# Fitting a nanobody to a phage helix-turn-helix protein

A surface that mixes oily, aromatic and charged side chains sets a chemical problem: a binder must cover the nonpolar patches without leaving polar groups buried and unpartnered. Here that surface belongs to a helix-turn-helix domain containing protein from an uncultured Caudovirales phage, and the binder is a nanobody. Every structure and outcome below is computed, and none has been confirmed by experiment.

Target sequence: MSARARATDPWTSMDAAMRVATQPLKSRILYLFEEHRYPLTDEQLIALYRKQAISYRWSLASDSGIRSRRSELVDEGELIDTGRTELTVSGRHTTLWGLPWLLS

Starting nanobody: DVQLVESGGGLVQAGGSLRLSCAASGFSFRYTDMYWGRQAPGKGREWVSGINIDGSVTAYASSVKGRFTISRDNAKNTLYLQMNNLKPEDTALYYCVKARYPLPYLLPLDEGLDYWGQGTQVTVSS

Folding the sequences together gives this model.
């Protein structure tokens, strides 16, 4: 069974670098695309993030924070516009984003 | 599919040095914290070192701190472990490791280290 260390455990004598949170939001977003394995809209990504953050004890992220990090990942080439859209509940078209190496 | 392929192990005299490499594919290496683990004969798996996505934060098991240096080259999707002043107790199968999901802290703390490569043998003779 897995065990978890608390932030205040004997880490106080360890290198301060070991106590620094290393998990940027972009890493979590990319993981969600990798696990899902299909393109996602921003709304779907946000919903997945909220669900998985509970399970993985990730910090909260705002909807706009997630959208901004997704946009940066697209600018960097880590995600791409698939050229496909879905309709929102309001009837607007919204982009499906995806991992370039899964879209063949 | 996640692939982690280690290399650079071998037989070395105590006090010697080796440099391990891990070629990674099938995931976004640049955005993935990476780790080295090892398994000595007859023992369980042991975390050795970890490095965050840009290398700005590194962590080491107390048994190797000061002797081992973890690094990464994101352009080459490659993780490294420089091992100096090797001791017979460093003899082990060394693994490149990633968590299944991004962990909250660099130190793995018993969860999420699900992907281990095939390993590269390091043998340190006295």
């Amino acid at each position: 069974m897995s065990a978890r260390a608390r932030a205040t455990d004997p880490w106080t004598s360890m290198d301060a670098a070991m106590r620094v949170a290393t998990q940027p939001l972009k890493s979590r977003i990319l993981y969600l695309f990798e696990e899902h394995r299909y393109p996602l809209t921003d709304e779907q990504l946000i919903a997945l993030y909220r669900k998985q953050a509970i399970s993985y004890r990730w910090s909260l992220a705002s909807d706009s924070g997630i959208r901004s990090r997704r946009s940066e990942l697209v600018d960097e080439g880590e995600l791409i516009d698939t050229g496909r859209t879905e309709l929102t509940v309001s009837g607007r078209h919204t982009t499906l984003w995806g991992l370039p190496w899964l879209l063949s | 599919d996640v692939q982690l392929v280690e290399s650079g192990g071998g037989l070395v005299q105590a006090g010697g040095s080796l440099r391990l490499s891990c070629a990674a594919s099938g995931f976004s290496f640049r955005y993935t914290d990476m780790y080295w683990g090892r398994q000595a004969p007859g023992k369980g798996r042991e975390w050795v070192s970890g490095i965050n996505i840009d290398g700005s934060v590194t962590a080491y098991a107390s048994s190797v701190k000061g002797r081992f240096t973890i690094s990464r080259d994101n352009a080459k999707n490659t993780l490294y472990l420089q091992m100096n002043n090797l001791k017979p107790e460093d003899t082990a199968l060394y693994y490149c490791v990633k968590a299944r999901y991004p962990l909250p802290y660099l130190l793995p703390l018993d969860e999420g280290l699900d992907y281990w490569g095939q390993g590269t043998q390091v043998t340190v003779s006295s």

Residues are numbered sequentially along each chain, not by an antibody scheme. Each variant makes one change to the incumbent, the best design so far, which is initially the starting nanobody.

## 1. Tyr101→Lys

Problem. Binder Tyr101, in CDR3, rests against target Tyr31 and Tyr56. Should Tyr101→Lys be considered a predicted downgrade from the incumbent?

Solution. No, it is essentially a lateral move, and the incumbent stays. Lysine touches both tyrosines, while the binder shifts and trades some contacts elsewhere. Its long hydrocarbon stem and positive tip plausibly suit aromatic neighbours about as well as a ring does.

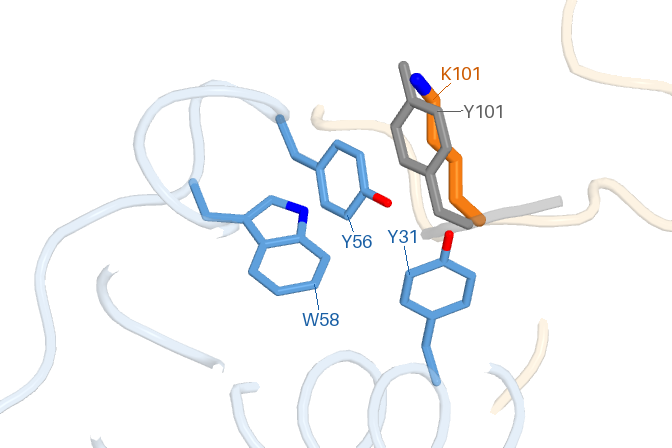
Tyr101→Lys beside target Tyr31, Tyr56 and Trp58, with the old side chain gray, the new one orange and target residues blue. The close-ups each come from a single predicted structure, whose polar contacts are dashed; the discussion ignores those that don't recur across predictions.

## 2. Leu107→Ala

Problem. Binder Leu107, in CDR3, lies against target Trp11 and Met18. Is predicted binding worse after Leu107→Ala?

Solution. No, it is about the same, and leucine stays. Alanine only grazes Met18, the pose moves, and binder Pro102 loses touch with target Ser27. Leucine's full bulk appears dispensable here.

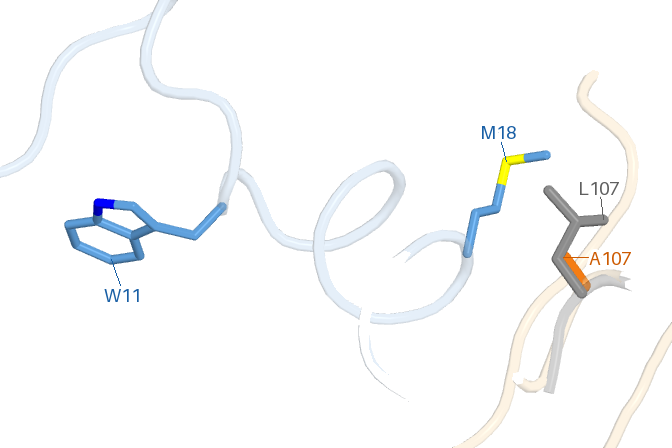
Leu107→Ala with target Trp11 and Met18.

## 3. Tyr101→Arg

Problem. Consider Tyr101→Arg, at the binder position touching target Tyr31 and Tyr56. Does it raise, lower or preserve predicted binding?

Solution. It preserves it, without displacing the incumbent. Arginine keeps both contacts, and in the shifted pose binder Ser28 gains a hydrogen bond to target Glu78. As with lysine, a long cation seems an adequate partner for these rings.

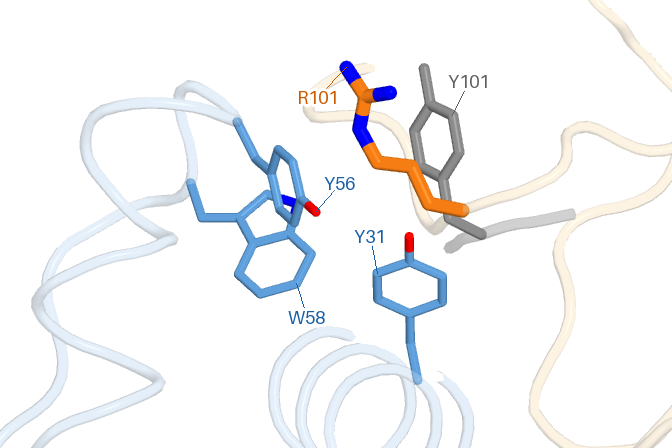
Tyr101→Arg with target Tyr31, Tyr56 and Trp58.

## 4. Tyr31→Arg

Problem. Binder Tyr31, in CDR1, nestles among target Lys26, Ser27, Leu30, Leu73 and Glu78. It hydrogen-bonds to Glu76 and makes a backbone hydrogen bond with Ser27. State whether Tyr31→Arg is predicted to be favourable or unfavourable.

Solution. Strongly unfavourable. The variant cannot be placed reliably on the target. Although the glutamates might welcome a positive charge, flexible arginine probably cannot replace a ring seated against leucines.

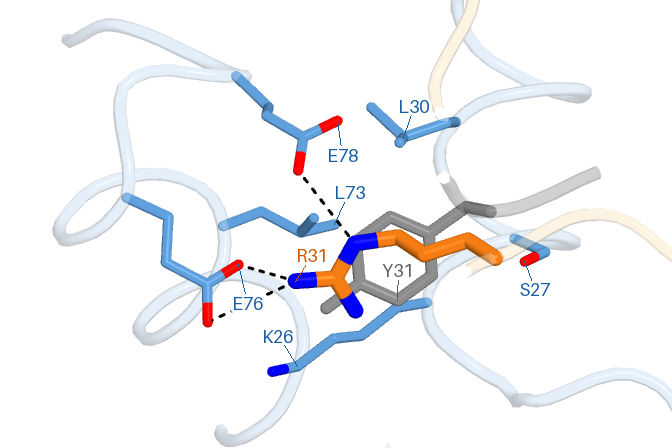
Tyr31→Arg with target Lys26, Ser27, Leu30, Leu73, Glu76 and Glu78.

## 5. Pro102→Glu

Problem. Binder Pro102, in CDR3, contacts target Ser27, Arg28, Tyr31 and Trp58, with a backbone hydrogen bond to Trp58. Is the Pro102→Glu variant expected to be a poorer binder than the incumbent?

Solution. Yes, a poorer one, with no dependable binding geometry. Proline likely stiffens the loop and presents a compact nonpolar ring to the aromatics. Glutamate does neither, and nearby Arg28 apparently cannot compensate.

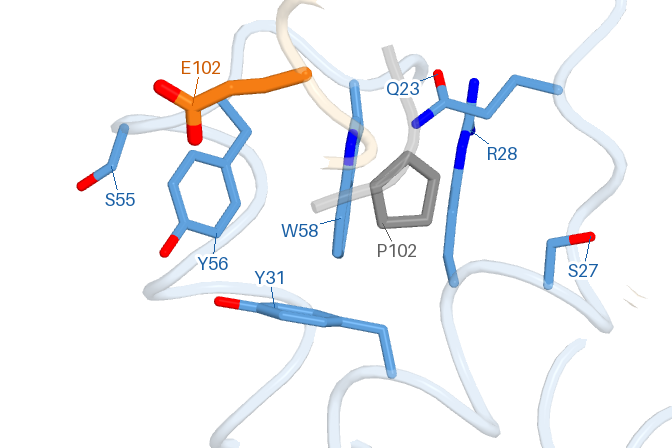
Pro102→Glu, overlaid on the incumbent's pose, with target residues including Ser27, Arg28, Tyr31 and Trp58.

## 6. Val57→Ile

Problem. Binder Val57, in CDR2, touches target Thr22. Would dropping Val57→Ile from the panel mean missing a better predicted binder?

Solution. No, it comes out about level, so valine remains. Isoleucine holds no consistent contact with the target, and binder Pro102 loses target Ser27. The Thr22 contact seems to contribute little.

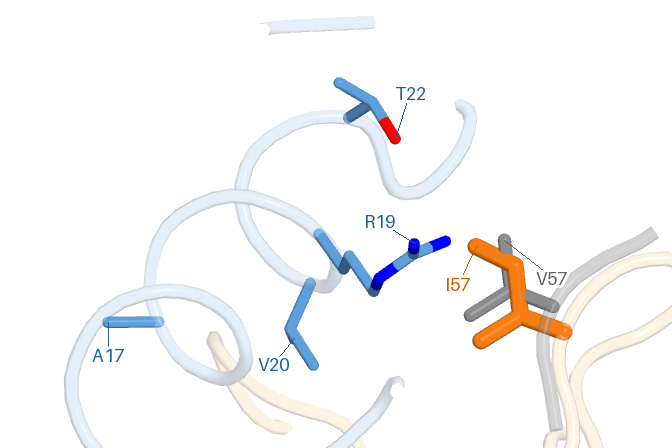
Val57→Ile with target Ala17, Arg19, Val20 and Thr22.

## 7. Leu107→Asn

Problem. Binder Leu107 still sits against target Trp11 and Met18. Does Leu107→Asn count as a predicted downgrade?

Solution. Yes, a downgrade, and the pose becomes uncertain. Since alanine is tolerated, lost bulk is an unlikely explanation. More probably, a polar amide is costly to strip of water beside these nonpolar residues.

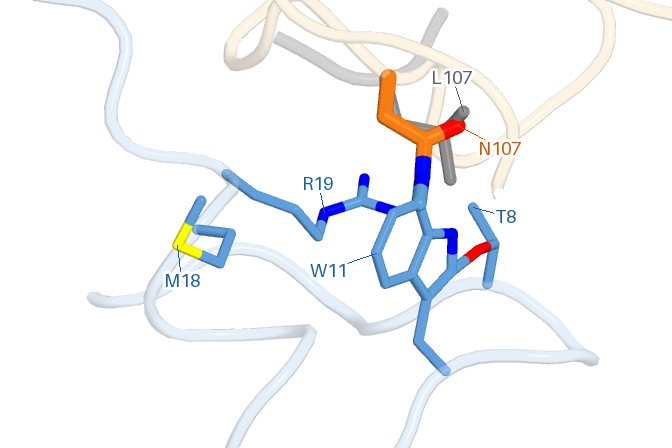
Leu107→Asn with target Thr8, Trp11, Met18 and Arg19.

## 8. Tyr105→Pro

Problem. Binder Tyr105, in CDR3, only brushes target Arg19 and Val20. After Tyr105→Pro, is the nanobody expected to bind worse than the incumbent?

Solution. No, it is predicted to bind far better and becomes the new incumbent. Pro105 makes a backbone hydrogen bond with Arg19. The binder repositions, bringing its Asp33, Tyr35 and Trp47 against target Met18, Met14 and Pro10 respectively, while its Leu107 leaves target Trp11. Proline may hold CDR3 in a shape that lets more of the nanobody reach the target.

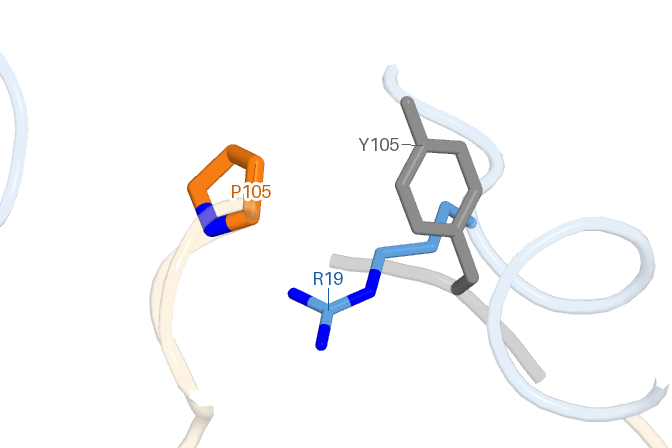
Tyr105→Pro with target Arg19, the earlier binder overlaid on the variant's pose.

## 9. Tyr31→Phe

Problem. The incumbent now carries Pro105, and its Tyr31 still sits by target Leu30 and Leu73 and hydrogen-bonds to Glu76. Does Tyr31→Phe raise, lower or preserve modelled binding?

Solution. It lowers it. Phenylalanine keeps the ring's contacts and the backbone bond with Ser27, but cannot hydrogen-bond to Glu76. A new contact between binder Tyr35 and target Trp11 does not make up the difference, suggesting that the hydroxyl matters in its own right.

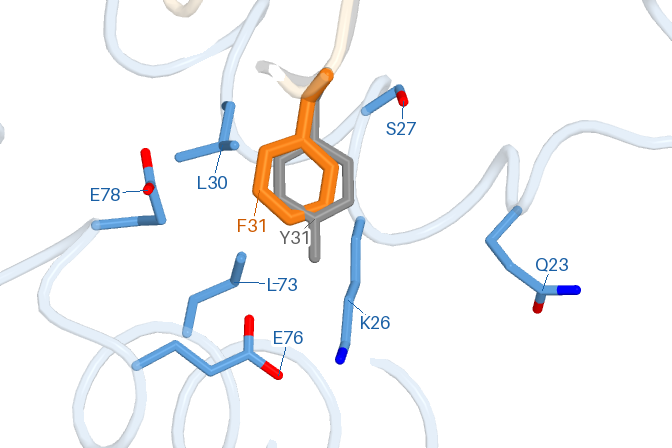
Tyr31→Phe with target residues including Ser27, Leu30, Leu73 and Glu76.

## 10. Ser28→Gly

Problem. Binder Ser28, in CDR1, touches target Leu30 and hydrogen-bonds to Glu34 through both backbone and side chain. Is Ser28→Gly favourable or unfavourable for predicted binding?

Solution. Very unfavourable, with no trustworthy pose emerging. Glycine removes the hydroxyl and loosens the backbone, so it may undermine both ways of holding Glu34.

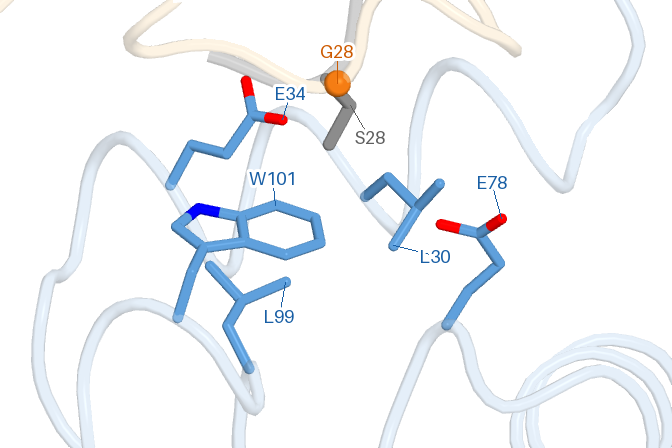
Ser28→Gly with target Leu30, Glu34, Glu78, Leu99 and Trp101.

## 11. Tyr101→Glu

Problem. Binder Tyr101 continues to rest against target Tyr31 and Tyr56. Does Tyr101→Glu give a poorer predicted binder than the incumbent?

Solution. Yes, a far poorer one, whose placement is unresolved. Lysine and arginine are tolerated here, albeit before Pro105 enters, so the sign of the charge probably matters. A carboxylate is a poor match for electron-rich aromatic faces.

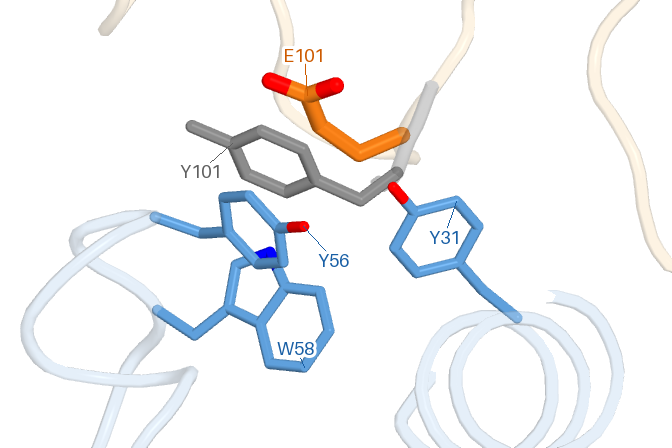
Tyr101→Glu with target Tyr31, Tyr56 and Trp58.

## 12. Leu109→Asn

Problem. Binder Leu109, in CDR3, lies against target Trp11, Met14 and Asp15. If Leu109→Asn were left out of the panel, would a better predicted binder be missed?

Solution. No, computed binding declines. Asparagine merely skims target Thr12, and binder Leu113 also loses contact with Trp11. The patch formed by Trp11 and Met14 appears to need nonpolar cover, which an amide cannot give.

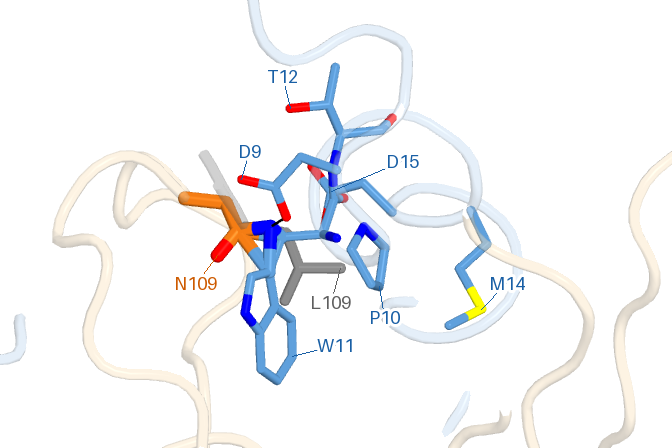
Leu109→Asn with target residues including Trp11, Thr12, Met14 and Asp15.

## 13. Leu103→Trp

Problem. Binder Leu103, in CDR3, has no consistent contact with the target. Should Leu103→Trp be regarded as a downgrade in the predictions?

Solution. Yes, a downgrade. Tryptophan just reaches target Tyr56, and the pose shifts. Binder Ser28 gains a hydrogen bond to target Glu78, but binder Ala59 and Pro102 lose target Met14 and Arg28 respectively, and binder Leu107 loses its backbone bond with target Arg19. Leucine may support the loop's shape without touching the target itself.

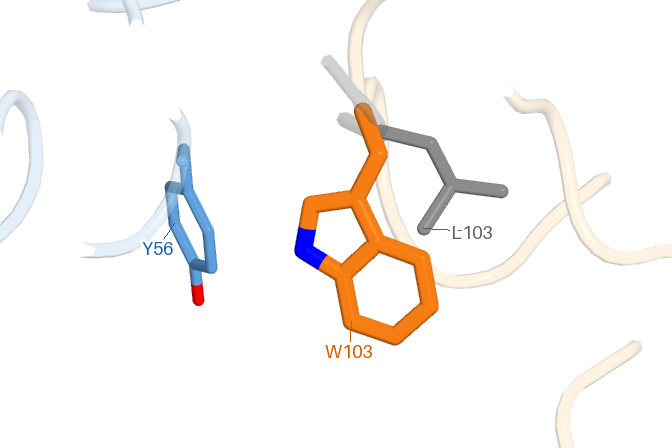
Leu103→Trp with target Tyr56.

## 14. Leu103→Asp

Problem. Leu103→Asp puts a negative charge at the same binder position, where leucine has no lasting target partner. Is predicted binding worse than the incumbent's?

Solution. Yes, it is worse, although aspartate forms a salt bridge with target Arg28. As the pose moves, binder Pro102 and Pro105 lose their backbone bonds with target Trp58 and Arg19. Binder Pro104 trades target Arg57 for Arg19, and binder Tyr35 meets target Trp11. As with tryptophan, disturbing the loop seems to cost more than the new contacts repay.

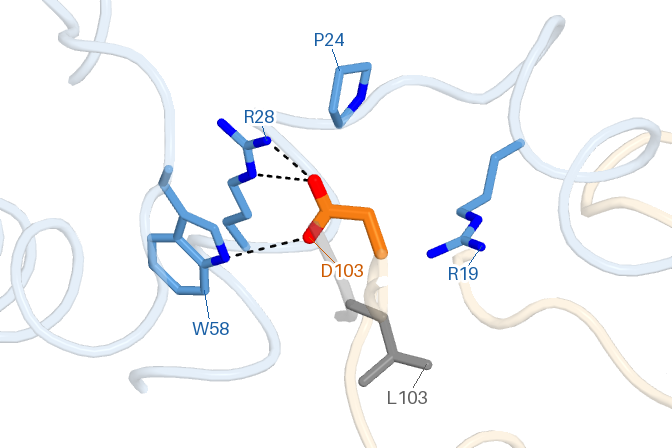
Leu103→Asp with target Arg19, Pro24, Arg28 and Trp58.

## 15. Arg100→Ser

Problem. Binder Arg100, in CDR3, forms a salt bridge with target Glu35. Consider Arg100→Ser: is predicted binding raised, lowered or preserved?

Solution. Lowered. Serine makes only glancing contact with target Tyr31. Being short and neutral, it cannot pair with Glu35 as arginine does, which probably explains the decline.

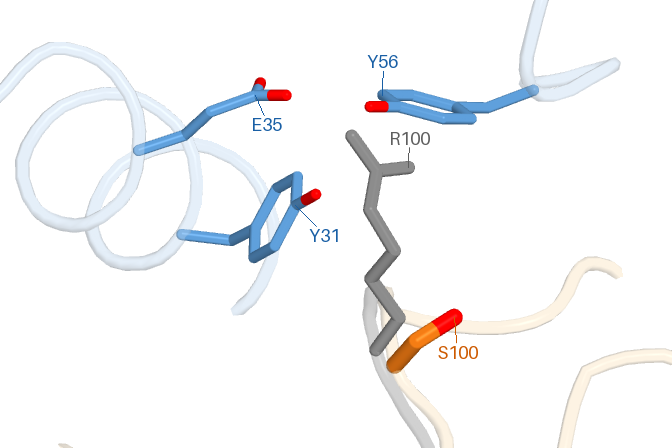
Arg100→Ser with target Tyr31, Glu35 and Tyr56.

## 16. Tyr31→Thr

Problem. Binder Tyr31 sets its ring against target Leu30 and Leu73 and its hydroxyl against Glu76. State whether the predictions find Tyr31→Thr favourable or unfavourable.

Solution. Strongly unfavourable, and no reliable pose results. Threonine has a hydroxyl but is probably too short to fill the site or reach Glu76. Taken with arginine and phenylalanine, this suggests that losing the hydroxyl hurts and losing the ring hurts much more.

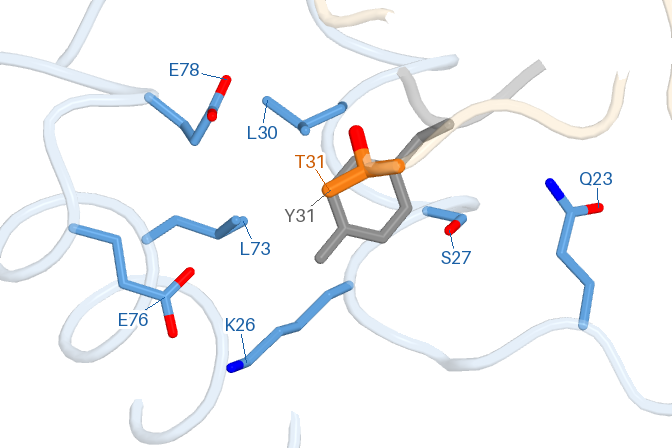
Tyr31→Thr with target residues including Lys26, Leu30, Leu73 and Glu76.

## 17. Ile51→Lys

Problem. Binder Ile51, in CDR2, lightly touches target Met14 and Met18. Is the Ile51→Lys variant predicted to be a poorer binder than the incumbent?

Solution. No, it is a better one and becomes the incumbent. Lysine only grazes Met18, while binder Arg30 gains a salt bridge with target Glu76. Lysine's own contacts do not explain the gain, so the effect may be indirect.

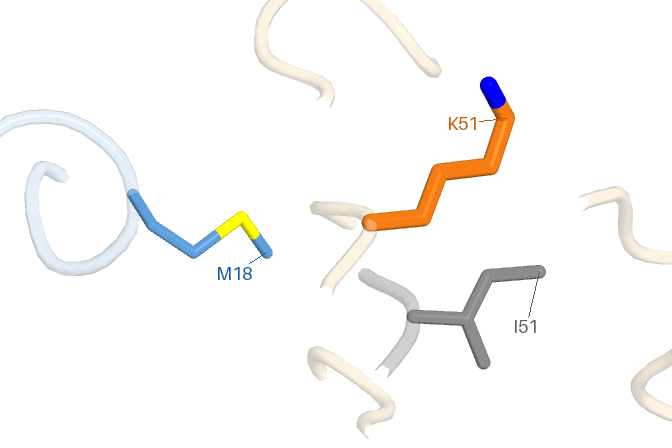
Ile51→Lys with target Met18.

## The best design and what the target wants

The best design carries Tyr105→Pro and Ile51→Lys. It is predicted to bind far better than the starting nanobody, with moderate confidence in the modelled interface.

Final nanobody: DVQLVESGGGLVQAGGSLRLSCAASGFSFRYTDMYWGRQAPGKGREWVSGKNIDGSVTAYASSVKGRFTISRDNAKNTLYLQMNNLKPEDTALYYCVKARYPLPPLLPLDEGLDYWGQGTQVTVSS

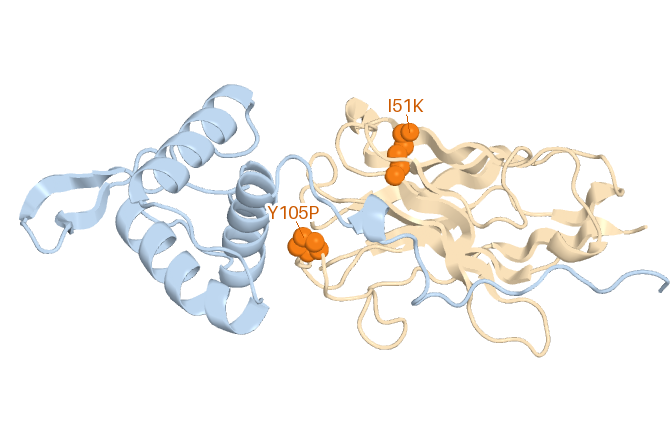
The final complex, with the target pale blue, the binder pale orange and the changed side chains, Lys51 and Pro105, as orange spheres.

In CDR1, the predictions favour tyrosine at binder position 31, with its ring against target Leu30 and Leu73 and its hydroxyl at Glu76, and serine at 28 to hold target Glu34.

In CDR3, they favour proline at 102 against target Tyr31 and Trp58, and an aromatic or long cationic side chain at 101. Nonpolar leucine suits 109, covering target Trp11 and Met14, a patch that binder Tyr35 and framework Trp47 also contact in the final model. Arg100, Leu103, Pro105 and CDR2 Lys51 are preferred too, although none is a prominent contact in that model.

The predictions argue against glutamate at binder positions 101 and 102, asparagine at 107 and 109, glycine at 28, and every replacement tried at 31. They also discourage tryptophan or aspartate at 103, where a new contact comes at the expense of those the loop already makes.